The starting design was a 123-residue nanobody directed at a bacterial response regulator receiver protein. Every structure and effect described here was predicted, and no binding measurement played any part.

Target sequence: MKTILFVEDEPTLQKTLSLALEQEGYTVKNALDGEIGLNLAKEIKPDLILLDLILPKMDGFEVLDELKKDDSTKSIPVIVLTNLESSQDIEKALVLGANTYLVKANYDLKEVIDKVKENIK

Starting nanobody, numbered sequentially along the chain rather than by an antibody scheme: QVQLVESGGGLVQAGGSLRLSCAASGFTDSIRVMGWYRQAPGKEREFVAAIGWSYDITYYADSVKGRFTISRDNAKNTVYLQMNSLKPEDTAVYYCAVRTVSGGSAYDYFDYWGQGTQVTVSS

Predicted starting complex, target first:
């Protein structure tokens, strides 16, 4: 059973996508802010992380930086799922080690699930 | 045919400097990120530095931050690594890597890798 950590502060999207991923057979753990997300990633070592960049407490760029610096989490694939769509923000996330960058407005739930399946080992 | 050619490696005394170059050619897809990794004998390959191809956004491993500088020349499709204040612990084969627009996977963040250039730092 594969575990997905979903770091997202908007509760409706978090619930909707989590239910869809659970229907696909994944276990989903949720974090409402970056500090909780980073702590859970280190604790549970999920098979994949879905990460919003706009987060309270610790923003998603900081979370990504910390994940890729830590030997215990740096190999976990990270899909960025966010409303930030500037090419500079995309480049920053990729330089920091994000495996994939998804702008929320461009992807429906099925397309996000397909990207998760492509990136989860 | 995609090629990444590293150069600039060699033997240097501790405290010295080297500048590595990596020239990229044969790409049909746009470069998004170039980076440097290194592998010391008996160790896993480790990240050193990366640079974005559009905005000069850089990222460094903590072990090299402040001593190494990554830079690029888009006209030459070349990335550089200026290595200052070298330590014996920096001894490794240094590999250039490229991520393109269509690249990246759960298994390999970078699509293409060079053959490596040896850096040896003597005490």
């Amino acid at each position: 059973m594969k575990t997905i950590l979903f770091v997202e502060d908007e509760p409706t999207l978090q619930k909707t996508l989590s239910l869809a991923l659970e229907q696909e057979g994944y276990t989903v753990k949720n974090a409402l802010d970056g500090e909780i997300g980073l702590n859970l990633a280190k604790e549970i070592k999920p098979d994949l992380i879905l990460l919003d960049l706009i987060l309270p407490k610790m923003d998603g760029f900081e979370v990504l930086d910390e994940l890729k610096k830590d030997d215990s989490t740096k190999s976990i694939p990270v899909i960025v799922l966010t409303n930030l769509e500037s090419s500079q923000d995309i480049e920053k996330a990729l330089v920091l080690g994000a495996n994939t960058y998804l702008v929320k407005a461009n992807y429906d739930l099925k397309e996000v699930i397909d990207k998760v399946k492509e990136n989860i080992k | 045919q995609v090629q990444l050619v590293e150069s600039g490696g060699g033997l240097v005394q501790a405290g010295g400097s080297l500048r590595l170059s990596c020239a990229a050619s044969g790409f049909t897809d746009s470069i998004r990120v170039m980076g440097w990794y290194r592998q010391a004998p008996g160790k896993e390959r480790e990240f050193v530095a990366a640079i974005g191809w559009s905005y000069d956004i850089t990222y460094y491993a903590d072990s090299v931050k402040g001593r190494f500088t990554i830079s690029r020349d888009n006209a030459k499709n070349t990335v550089y690594l200026q290595m200052n204040s070298l330590k014996p612990e920096d001894t490794a084969v240094y590999y250039c890597a490229v991520r393109t627009v269509s690249g990246g996977s759960a298994y390999d963040y970078f699509d293409y890798w060079g053959q490596g250039t040896q850096v040896t730092v003597s005490s």

The nanobody sat mainly on the target helix running through Ser87 to Leu96. In CDR1, Arg32 packed on target Leu94, and Val33 on Leu94 and Val95. In CDR2, Trp53, Ser54 and Tyr55 each made a backbone hydrogen bond to target Glu91, while Ile57 lay along the helix and Tyr59 reached target Asp65. CDR3 met the loop beyond the helix, through Arg99 and Tyr109 among others, and extended to the target's C-terminus.

Round 1. Under W53N/A106Q, the interface was predicted to become far weaker. Binder Trp53 had hydrogen-bonded to target Glu91 through the backbone, and binder Ala106 had packed on target Asn119. The variant had no reliable pose. Asparagine keeps the backbone groups, so the missing ring may have supported CDR2, or glutamine may have crowded the CDR3 contact; the two changes could not be separated.

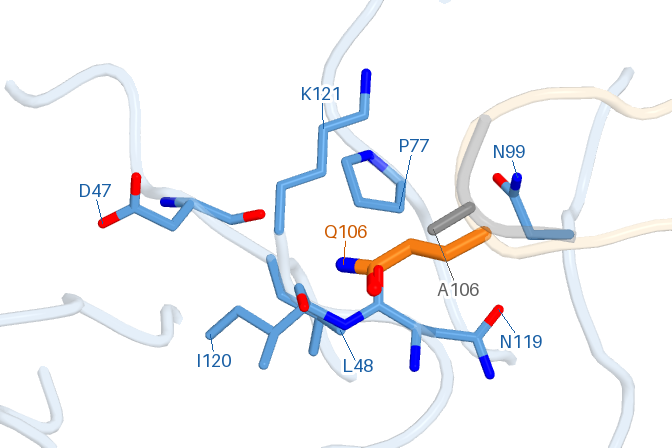
A106Q laid onto the earlier pose, with the old side chain gray, the new one orange and target residues, including Asn99, Asn119 and Lys121, blue. The close-ups each come from a single predicted structure, whose polar contacts are dashed; the discussion ignores those that don't recur across predictions.

Round 2. The complex bearing A106P was likely much looser than the baseline. Binder Ala106 had rested against target Asn119, and with proline there the nanobody could not be placed with confidence. Proline removes a backbone NH and restricts the chain, which may have distorted CDR3.

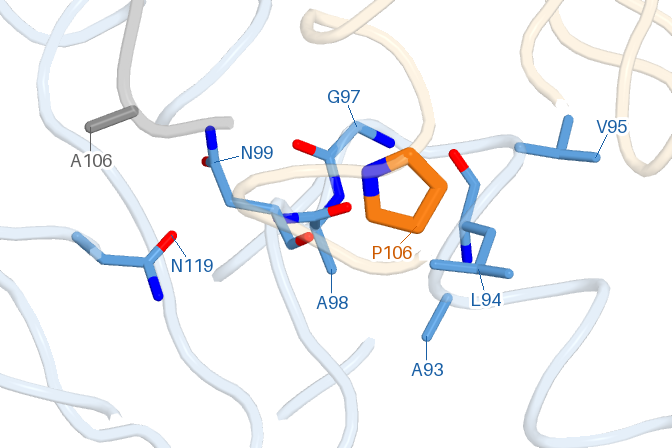
A106P overlaid on the earlier pose, with target Leu94, Asn99 and Asn119.

Round 3. With Y59W, the predicted result was a large loss of binding. Binder Tyr59 had hydrogen-bonded to target Asp65 and packed on Asp65, Lys69 and Leu96. No dependable pose emerged for tryptophan. It is aromatic too, but wider and without the hydroxyl, so it plausibly could not fit this spot and satisfy the aspartate at once.

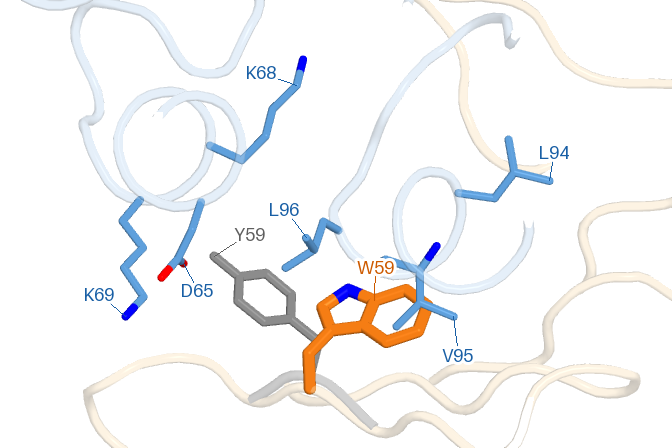
Y59W overlaid on the earlier pose, with target Asp65, Lys69 and Leu96.

Round 4. Evaluated S54H. This binder was predicted to bind far more strongly and became the baseline. Binder His54 kept the same backbone hydrogen bond to target Glu91 that serine had made, so its own contacts did not explain the gain.

The differences lay elsewhere. Binder Arg32 gained a salt bridge with Glu91, binder Arg99 packed on target Asn99, and binder Tyr107 formed a backbone hydrogen bond with the target's own Tyr107. Binder Tyr59 lost its packing on target Lys69. Histidine may have helped the loops settle into a better arrangement.

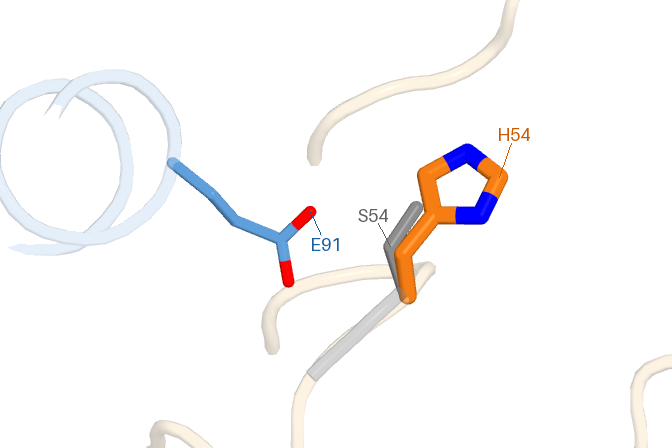
S54H beside target Glu91.

Round 5. Under R32K/A106L, the modelled interface became much weaker. Binder Arg32 had hydrogen-bonded to the side chain and backbone of target Ser87, paired with Glu91 and packed on Leu94, whereas lysine only grazed Glu91. Binder Ala106 had brushed target Tyr107, and leucine found no lasting contact.

The pose shifted, removing hydrogen bonds from binder Tyr59 to the target Asp65 backbone and from the binder Tyr107 backbone to target Lys115. A like-charge approach of binder Asp108 to target Glu118 also disappeared. Keeping a positive charge at position 32 had not preserved its contacts, though either change could have caused the loss.

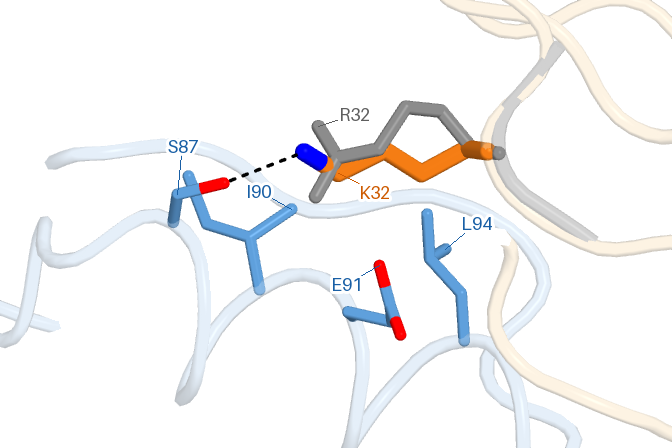
R32K with target Ser87, Glu91 and Leu94.

Round 6. The complex bearing Y55R/Y109F was likely far looser than the baseline. Binder Tyr55 had lain across target Ser87, Gln88 and Glu91, and binder Tyr109 had packed on target Leu94 and Thr100. The variant's placement was uncertain. A flexible, charged arginine may have been a poor substitute for a flat ring, even next to a glutamate, but the missing hydroxyl at 109 could also have mattered.

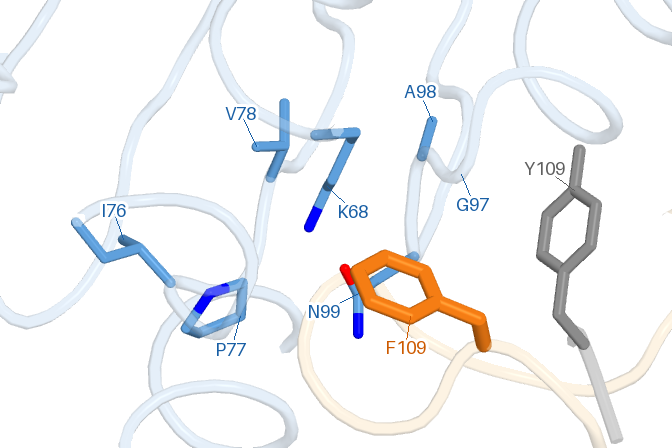
Y109F overlaid on the earlier pose, with target Gly97, Ala98 and Asn99.

Round 7. With H54F/Y109L, the prediction was a loss of binding. Binder Phe54 retained the backbone hydrogen bond to target Glu91. Binder Leu109 only skimmed target Leu94, Ala98 and Asn99, where tyrosine had packed on Leu94 and Thr100, and binder Tyr107 lost its backbone hydrogen bonds to target Tyr107 and Lys115. This suggested a slacker CDR3, without excluding a cost from replacing the histidine.

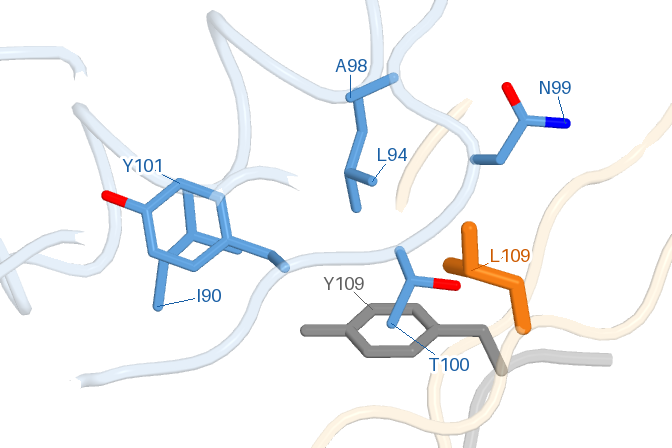
Y109L with target Leu94, Ala98, Asn99 and Thr100.

Round 8. Evaluated R32W/Y55P. This binder was expected to bind far more weakly than the baseline, and it had no convincing pose. Binder Arg32 and Tyr55 had both engaged target Ser87 and Glu91. Tryptophan put a bulky, rigid ring in place of the arginine, while proline removed both the aromatic surface at 55 and its backbone NH. Either could have upset the grip on Glu91.

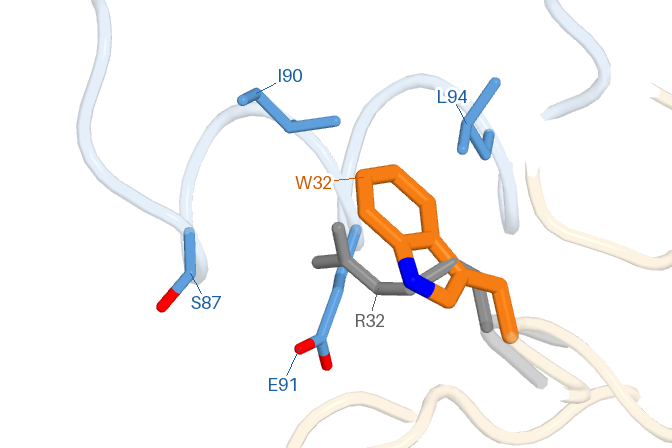
R32W with target Ser87, Glu91 and Leu94.

Round 9. Under I57V/S105L, the computed interface became far weaker. Binder Ile57 had packed on target Glu91, Lys92 and Val95, while binder Ser105 had made only glancing contact with target Asn106. The variant could not be positioned reliably. Valine is one carbon smaller and may have left a gap against the helix, or leucine may have disturbed CDR3 by replacing a small polar residue.

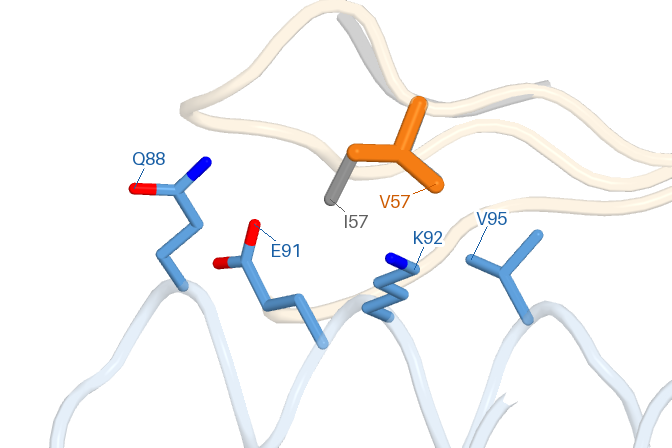
I57V with target Glu91, Lys92 and Val95.

Round 10. The complex bearing G52H was likely much looser than the baseline. Binder Gly52 had sat just within reach of target Glu91 and Val95, and histidine left no trustworthy pose. Glycine can matter despite making little contact: its lack of a side chain probably let CDR2 approach the helix closely.

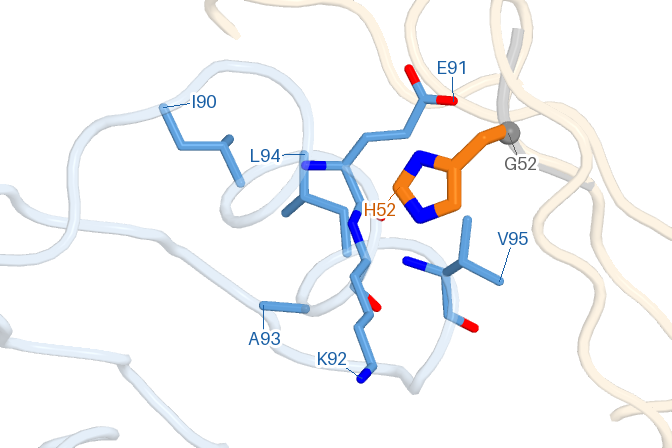
G52H overlaid on the earlier pose, with target Glu91, Leu94 and Val95.

Round 11. With T58G/Y109R, the predicted outcome was a large drop in binding. Binder Thr58 had lightly touched target Val95, and binder Tyr109 had packed on target Leu94 and Thr100. Neither replacement held a consistent contact, and the nanobody adopted a different pose. Arginine may have suited the leucine surface poorly, and glycine may have loosened the backbone between binder Ile57 and Tyr59.

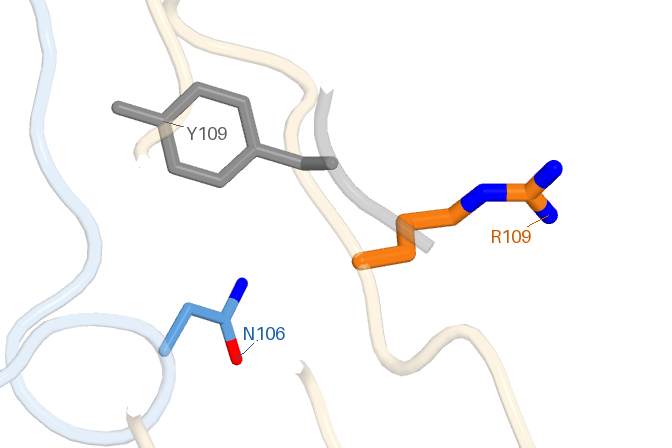
Y109R with target Asn106, the old binder laid onto the new pose.

Round 12. Evaluated G52V/Y109H. This binder was predicted to bind much more weakly than the baseline, and its pose was unresolved. Valine added branched bulk where binder Gly52 had neared target Glu91 and Val95, consistent with the crowding inferred in round 10. Histidine also offered a smaller, more polar ring than binder Tyr109 for packing on target Leu94, so the cause remained ambiguous.

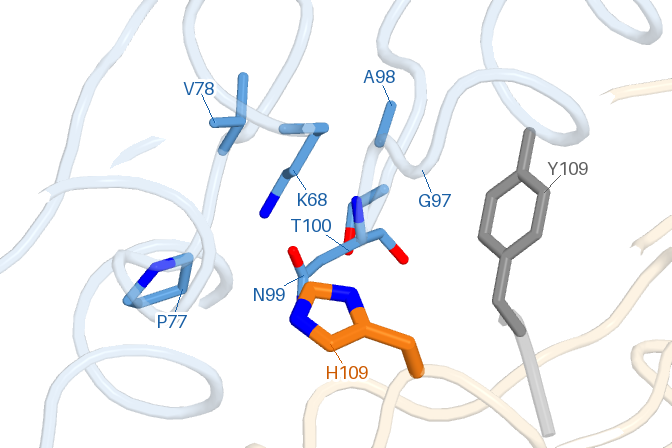
Y109H overlaid on the earlier pose, with target Ala98, Asn99 and Thr100.

Round 13. Under R99K/Y109P, the interface was expected to become far weaker. Binder Arg99 had hydrogen-bonded to the backbone of target Ala98 and Asn99, next to the patch covered by binder Tyr109. No firm pose was found for the variant. Lysine lacks the broad guanidinium group that can span neighboring carbonyls, and proline both removes the aromatic ring and constrains the loop. Either could have released CDR3.

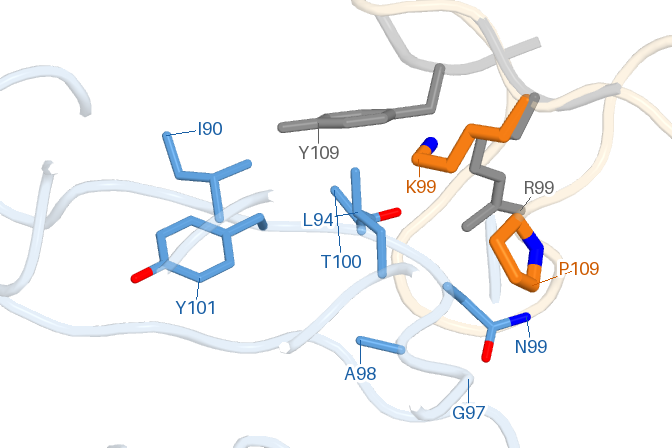
R99K/Y109P overlaid on the earlier pose, with target Leu94, Ala98, Asn99 and Thr100.

Round 14. The complex bearing V33N/Y55I was likely far looser than the baseline. Binder Val33 had packed on target Leu94 and Val95, and binder Tyr55 on target Ser87, Gln88 and Glu91. The variant lacked a credible pose. Asparagine would put a polar amide against a hydrophobic patch, and branched isoleucine may not cover the helix as a ring does; neither was tested alone.

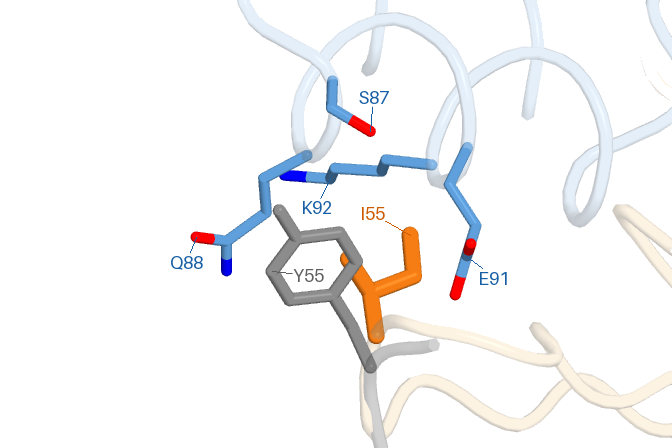
Y55I overlaid on the earlier pose, with target Ser87, Gln88 and Glu91.

Round 15. With R99T, the modelled result was a loss of binding. Binder Arg99 had packed on target Asn99 and hydrogen-bonded to the backbone of Ala98 and Asn99, whereas threonine made no persistent contact. This single change isolated the value of the arginine, which probably lay in its reach and its several hydrogen-bond donors.

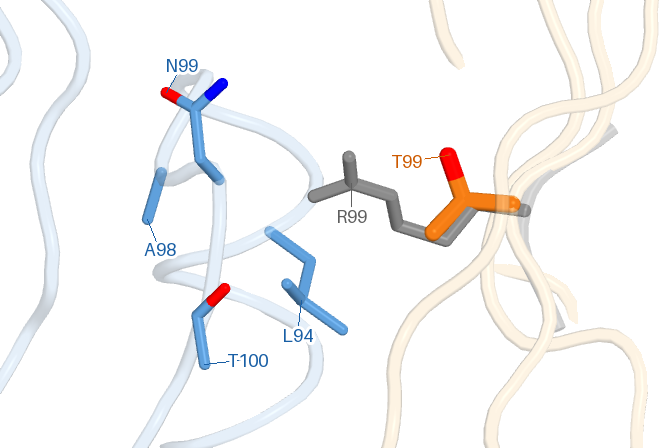
R99T with target Ala98 and Asn99.

Round 16. Evaluated R32I/Y55F. This binder was predicted to bind more strongly and became the baseline. Binder Ile32 gave up the arginine's hydrogen bonds to target Ser87 and its salt bridge, and packed on Glu91 and Leu94. Binder Phe55 kept the tyrosine's packing on Ser87, Gln88 and Glu91, along with the backbone hydrogen bond.

Binder His54 gained a side-chain hydrogen bond to Glu91, while binder Tyr107 lost its backbone bond to target Lys115. Compact hydrophobic packing may have suited position 32, with histidine taking over as the glutamate's polar partner, but neither change could be credited separately.

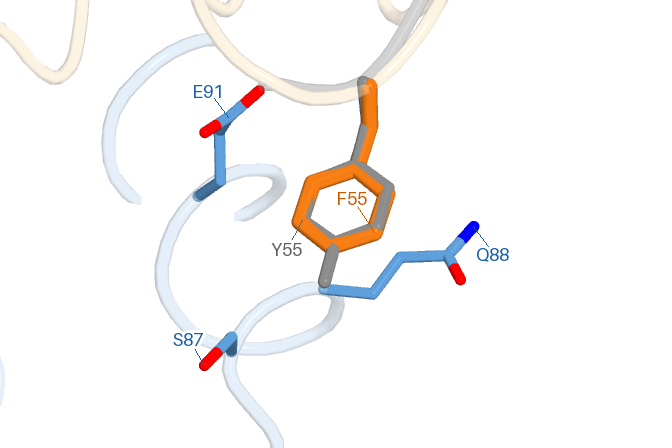
Y55F with target Ser87, Gln88 and Glu91.

Round 17. Under H54N, the predicted interface became much weaker. Binder His54 had held target Glu91 through both backbone and side chain, and asparagine gave no well-defined pose. Asparagine can donate a hydrogen bond, as can the original serine, so the imidazole's reach and shape seemed to matter beyond polarity alone.

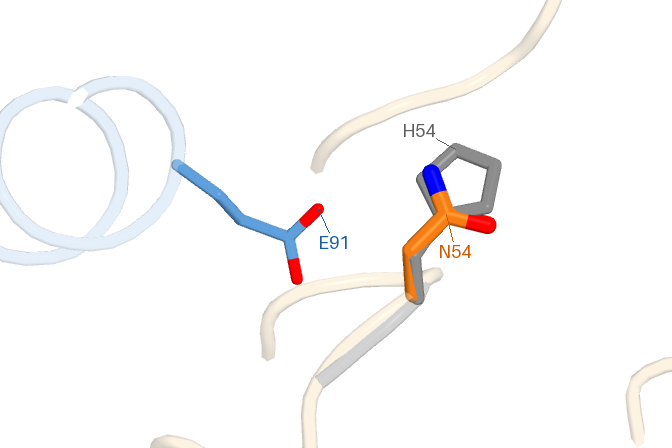
H54N overlaid on the earlier pose, with target Glu91.

The best design was that of round 16, carrying R32I/S54H/Y55F. It had a confidently modelled interface and was predicted to bind far more strongly than the starting nanobody.

Final sequence: QVQLVESGGGLVQAGGSLRLSCAASGFTDSIIVMGWYRQAPGKEREFVAAIGWHFDITYYADSVKGRFTISRDNAKNTVYLQMNSLKPEDTAVYYCAVRTVSGGSAYDYFDYWGQGTQVTVSS

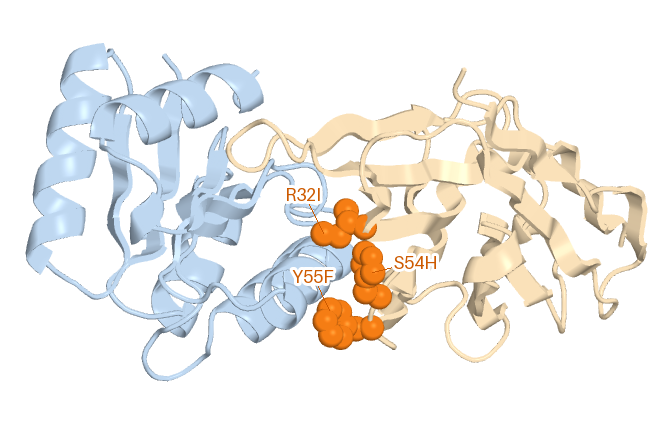
The whole final complex, with the target pale blue, the binder pale orange and the side chains that differ from the start as orange spheres.

For this target, the predictions favored a close fit around Glu91 and the hydrophobic pair Leu94 and Val95. Glu91 took backbone hydrogen bonds from binder residues 53 to 55, with histidine the preferred side chain at 54. The best combination packed the helix with aliphatic residues at binder positions 32, 33 and 57 and an aromatic ring at 55, and needed neither the salt bridge from 32 nor the hydroxyl at 55. On the flanks, the predictions favored binder Tyr59 against target Asp65 and binder Arg99 against the backbone of target Ala98 and Asn99. Binder Tyr109, packed on target Leu94, Thr100 and Tyr101, also seemed worth keeping, although it was only ever replaced alongside another change.

Single changes argued against histidine at binder position 52, asparagine at 54, tryptophan at 59, threonine at 99 and proline at 106. Paired changes suggested, less firmly, avoiding added bulk at 52 and 106, a polar residue at 33, and the loss of the aromatic rings at 55 and 109.